Mutating a minibinder against a bacterial ferritin-like diiron domain-containing protein

Target sequence: MNTPNDQAEQHIGETKGLPNHAHDLVHDLGSRLDALWRYDQYIANADQAGVPDSKQFWQELKTQETKNIDRLKELIRQRVKDGSF

Starting binder: SDLEEILEKEFIDLLNFFLEILKIAKSNGISKERLQILAALFFDVFVSNKFAELMKKDENKEYVMEKFEDVIN

Here is the predicted structure of the unmutated complex.
């Protein structure tokens, strides 16, 4: 596969009717919401197993990912406001 | 259960965020075709995460689709 990286990505995004960067934002939001959902299960499993260090790790990741999602939502809001969608 | 109530609140919160984005896009003159593409991507987010089981119910699917169509049309 010898397609230039930047041009191939933009062509694919234009084929879907959105600029690549806008598609990336929405796609990544979905991925991060899915990860956040998995962390709730991981926290519950660690709690049931009585392993507080593991539970703490997943809680820390959940906290950071919640912040990432908030930032991502704000980026989406700003890009739609400035017409980049 | 309390978990189900929290999930439903988070579902509505996410839906309201997507509706906000669609409304802003429409007010900025983004075409109906592009609004439909964006709504389809938002719908995919609902079916690919913790809301997937809620979205298996036709009433929830129809509710989301109706709300998106209300904004687009």
């Amino acid at each position: 596969m010898n397609t230039p990286n930047d041009q191939a990505e933009q062509h694919i995004g234009e084929t879907k009717g959105l600029p690549n960067h806008a598609h990336d934002l929405v796609h990544d939001l979905g991925s991060r919401l899915d990860a956040l959902w998995r962390y709730d299960q991981y926290i519950a499993n660690a709690d049931q197993a009585g392993v507080p260090d593991s539970k703490q790790f997943w809680q820390e990741l959940k906290t950071q990912e919640t912040k990432n999602i908030d930032r991502l939502k704000e980026l989406i809001r700003q890009r739609v406001k400035d017409g980049s969608f | 259960s309390d978990l189900e109530e929290i999930l439903e609140k988070e579902f509505i919160d996410l839906l309201n965020f997507f509706l906000e984005i669609l409304k802003i896009a429409k007010s900025n003159g983004i075409s109906k075709e592009r609004l439909q593409i964006l709504a389809a991507l938002f719908f995919d987010v609902f079916v690919s995460n913790k809301f997937a089981e809620l979205m298996k119910k036709d009433e929830n699917k129809e509710y989301v689709m109706e709300k998106f169509e209300d904004v687009i049309n």

All structures and effects here were computed by comparing predicted interfaces, and none was measured.

1. I30L+I37L was classified as neutral for predicted affinity. In the binder's loop, L30 only grazed the target's F85, which I30 had rested against. On helix 2, L37 kept target G17 but lost L18, as did the binder's R34. Thinning these contacts apparently cost little, and the starting design remained the template.

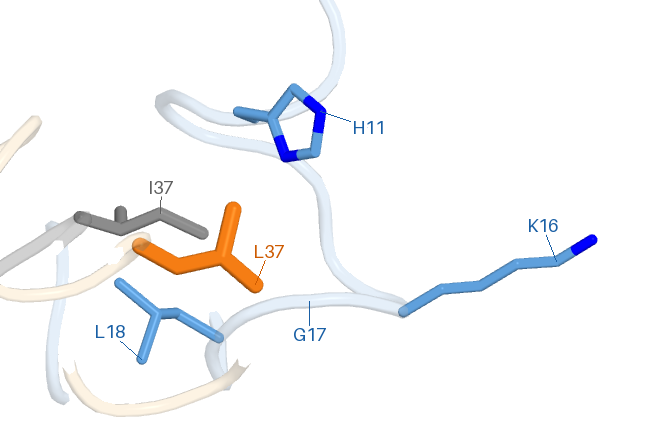
I37L beside target H11, K16, G17 and L18, with the old side chain gray, the new one orange and target residues blue. Dashes in these pictures mark polar contacts in a single prediction; some don't hold up in repeat predictions, and the text doesn't count them.

2. L3R rendered the binder more potent in the prediction. L3, early in helix 1, had made no lasting contact, whereas R3 lay against the target's W37. Arginine is long, and its flat, charged tip suits an aromatic ring, which probably explained the gain. This became the template.

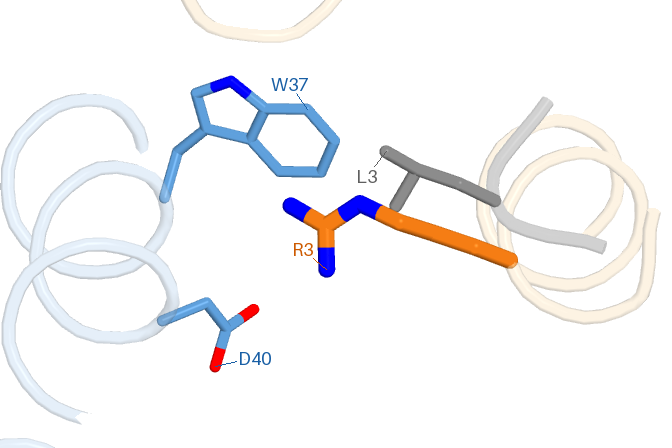
L3R with target W37 and D40.

3. R3W+E20Y came out as unfavorable for predicted binding and was dropped. W3 lost the arginine's contact with target W37. Further along helix 1, Y20 still leaned on target R77 but could not form the glutamate's salt bridge. Target L33 also traded the binder's L14 for N49. Either mutation could have been responsible.

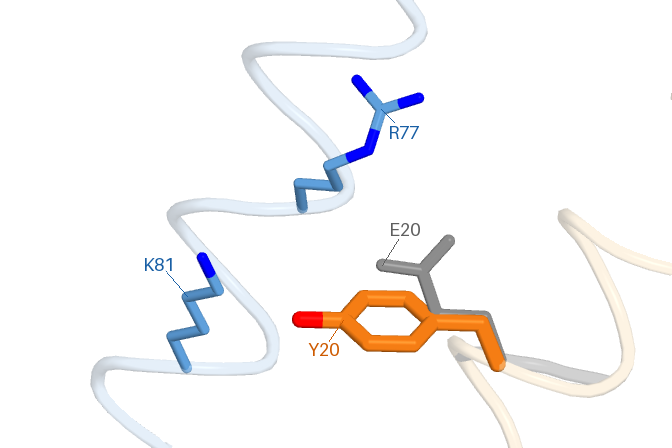
E20Y with target R77 and K81.

4. With F18V+L41W, the predicted verdict was no change, so the template stayed. The binder's small V18 no longer reached target L29, while W41 on helix 2 kept target H23 and V26 and added L18 and A22. The gain and loss may have cancelled, or neither may have mattered much.

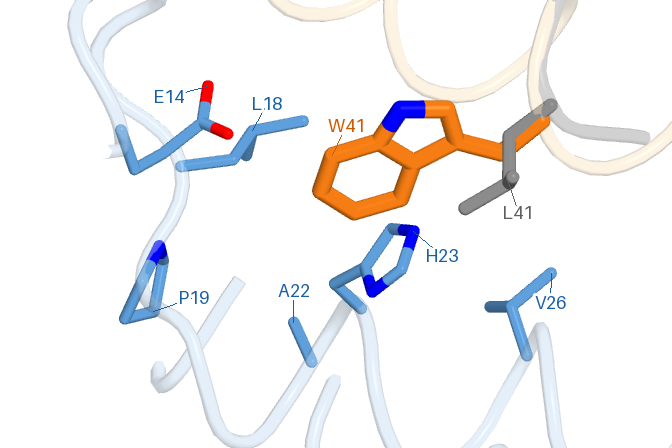
L41W with target E14, L18, P19, A22, H23 and V26.

5. Once R3N+I24K was made, the binder was expected to grip more loosely than the template, and the pair was discarded. The short N3 did not hold target W37. On helix 1, I24 had covered target V80 and K81, whereas K24 put a positive charge near target R77. Lost packing and repulsion were both plausible causes.

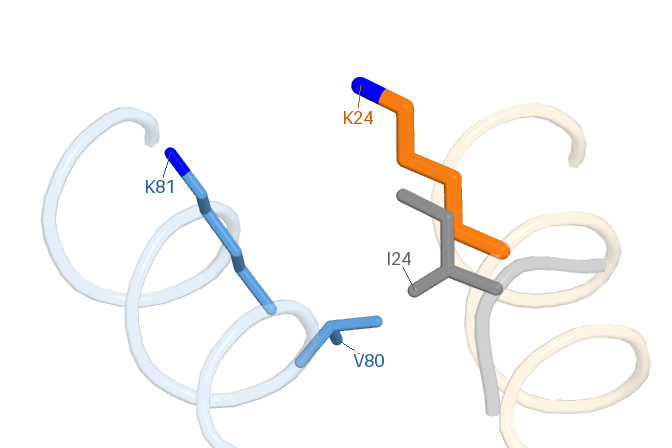
I24K with target V80 and K81.

6. The model estimated that N28E+K50V boosted binding. E28, on helix 1, gave up the asparagine's hydrogen bond to the backbone of target V80 and only brushed V80 and K81, though its charge suited that positive patch. On helix 3, V50 kept the lysine's contact with target W37, settled against D34 and hydrogen-bonded to it through its own backbone. The credit could not be divided, and both mutations entered the template.

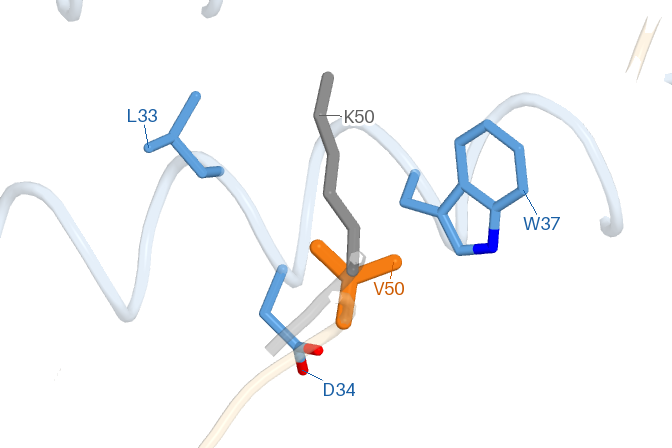
K50V with target L33, D34 and W37.

7. L7F+I24A was classified as reducing predicted affinity and was not kept. On helix 1, F7 met target W37 just as L7 had. A24, however, lost target K81 and scarcely reached V80. Together with step 5, this suggested that position 24 needed nonpolar bulk, although neither step changed it alone.

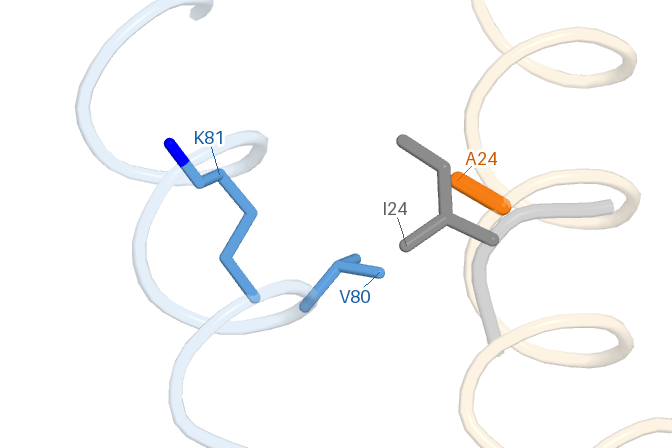
I24A with target V80 and K81.

8. L7M+F17M left the binder far less potent in the model and was rejected. M7 still touched target W37. F17, in the middle of helix 1, had sat among target L29, K73, I76 and R77, but M17 retained only K73. The binder shifted, and its E20 stopped lying against R77. A flexible methionine probably could not replace the broad, rigid ring, though M7 may have contributed.

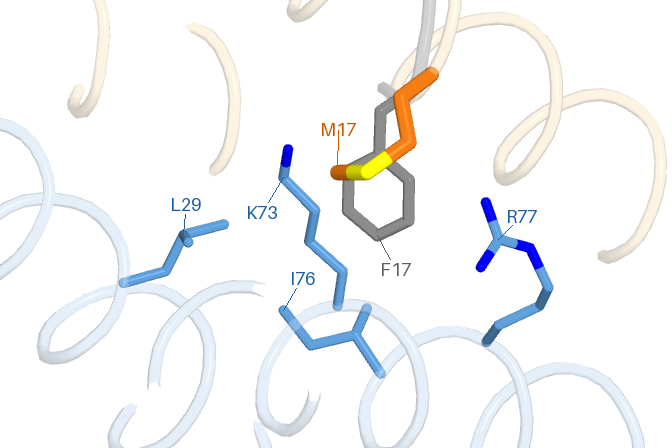
F17M with target L29, K73, I76 and R77.

9. L14T was neutral for predicted binding, leaving the template as it was. L14 on helix 1 had rested on target L33, which the smaller, more polar threonine hardly reached. The binder's V50 picked up L33, perhaps making up the difference.

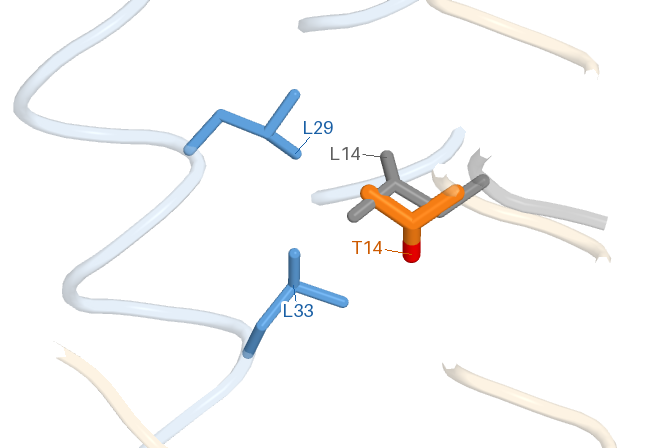
L14T with target L29 and L33.

10. For I37V+D44N, the computed verdict was no change, and neither was adopted. V37 kept target L18 but let go of G17. Position 44, also on helix 2, had no persistent partner as either aspartate or asparagine, so removing its charge presumably mattered little.

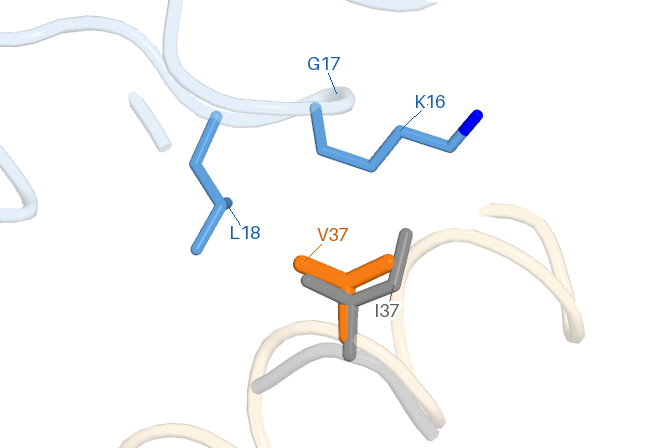
I37V with target K16, G17 and L18.

11. With L41D in place, the binder was predicted to grip about as tightly as the template, which was retained. L41 had touched target L18, H23 and V26. D41 kept L18 and hydrogen-bonded to H23, while the binder's V45 took over V26. These replacements may explain why a charge was tolerated in place of leucine.

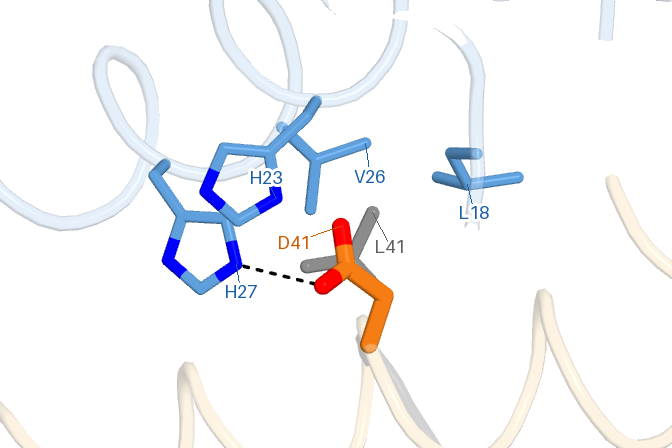
L41D with target L18, H23, V26 and H27, the old binder laid onto the new pose.

12. The model estimated that E20G did not change binding, and the template kept E20. Glycine lost both the packing and the salt bridge with target R77. The binder's I24 gained contact with R77, while F17 lost target L29. The bridge thus looked dispensable, so the loss in step 3 more likely came from W3 or from the tyrosine itself.

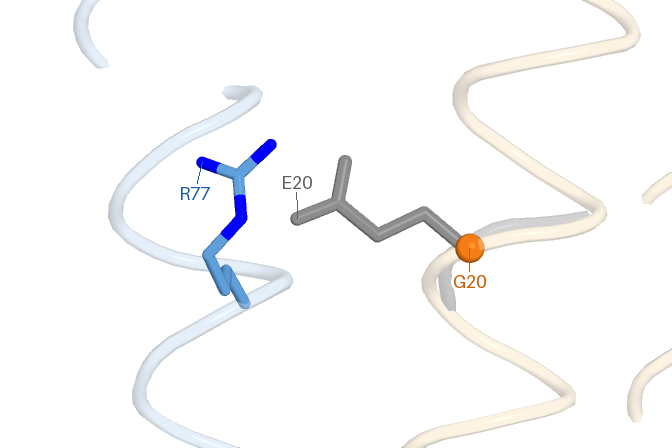
E20G with target R77.

13. I37A+N49T was classified as enhancing predicted affinity and became the new template. A37 touched target G17 and L18, as isoleucine had, and T49, in the loop before helix 3, kept the asparagine's partners, target G30 and D34. The binder's R34 gained target F85, while V50 lost its packing against target D34. Alanine may have let helix 2 sit more comfortably against the target's loop, but the contacts did not clearly explain the gain or assign it to either mutation.

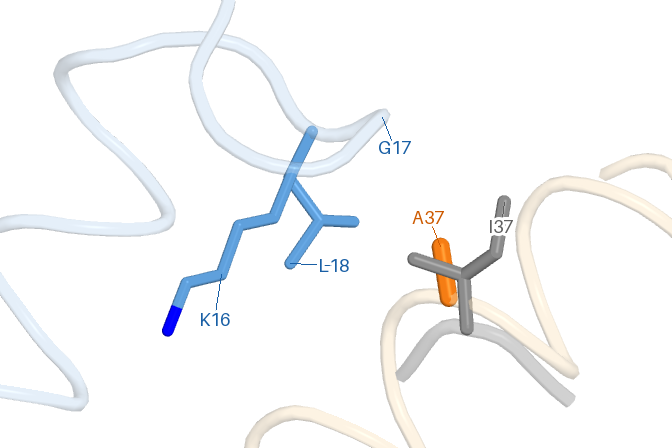
I37A with target K16, G17 and L18.

14. F17I+V45A rendered the binder far less potent in the prediction and was discarded. The model could no longer place the binder reliably, so no new contacts could be read. V45 on helix 2 had only skimmed target V26 and G30, whereas F17 had engaged L29, K73, I76 and R77. As in step 8, losing the ring was the likelier cause, though it was not isolated.

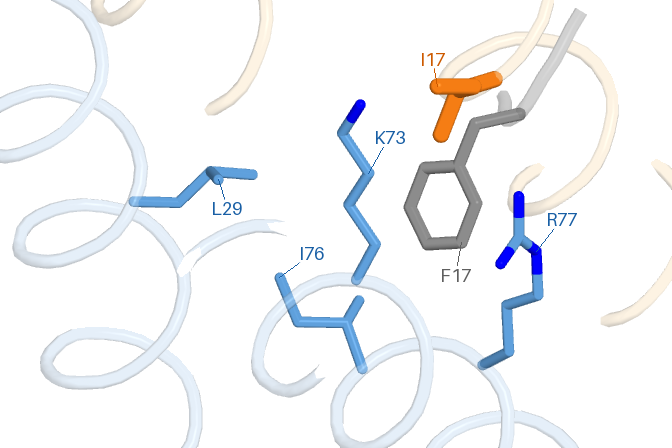
F17I with target L29, K73, I76 and R77.

15. R3M+I21T was unfavorable for predicted binding and was not carried forward. M3 preserved contact with target W37, though without the charge. I21 on helix 1 had fitted against target I76, R77 and V80, but T21 kept only V80. The binder's F17 and E20 also lost packing, while F18 took over target L29. A smaller, polar residue probably suited this greasy patch poorly, but losing R3 may also have hurt.

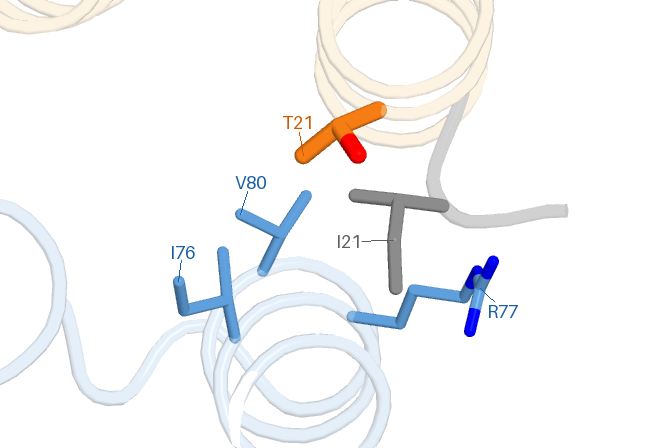
I21T with target I76, R77 and V80.

16. For E10L, the predicted verdict was no change, and the template stood. E10 on helix 1 had lacked a regular partner, while L10 reached target W37. The binder's R3, L7 and V50 already touched that ring, so more coverage perhaps had little to add.

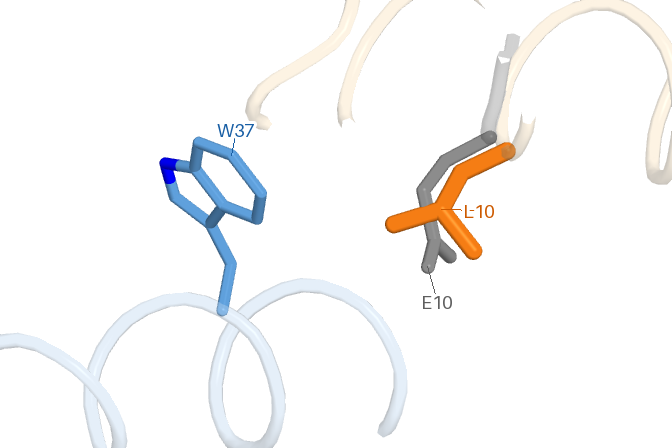
E10L with target W37.

The best design carried L3R+N28E+I37A+N49T+K50V. Its predicted binding was far better than the starting design's, and its interface was modelled with confidence.

Final binder: SDREEILEKEFIDLLNFFLEILKIAKSEGISKERLQALAALFFDVFVSTVFAELMKKDENKEYVMEKFEDVIN

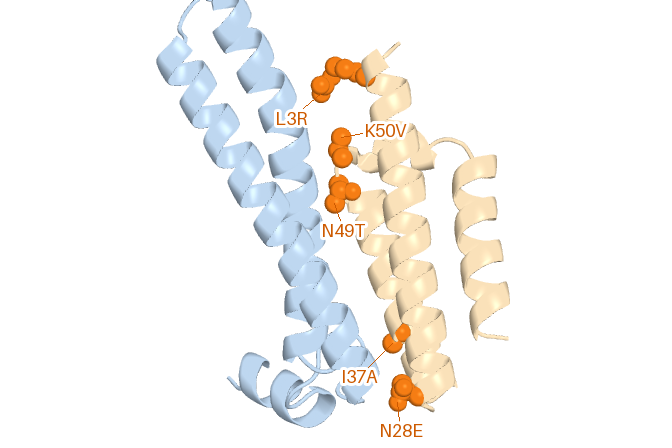
The final complex, with the target pale blue, the binder pale orange and side chains that differ from the start as orange spheres.

Overall, the predictions favored a nonpolar face on binder helix 1, with aromatic F17 among target L29, K73, I76 and R77, and isoleucines at 21 and 24 covering the patch around target V80. At target W37 they favored the binder's R3, the only mutation to help on its own, alongside L7 and V50. E28+V50 and A37+T49 were favored as pairs. In the final model, the binder's R34 also formed a salt bridge with target E14 and hydrogen bonds to the backbone of G17 and F85, while binder L38 and F42 covered target L18, F85 and V26. Those three binder positions were never mutated, so their importance was untested.

Binder positions 10, 14, 20 and 41 tolerated quite different side chains. The predictions argued against replacing F17, shrinking I21 or I24, placing a positive charge near target R77 and giving up R3, although each of those losses came from paired mutations.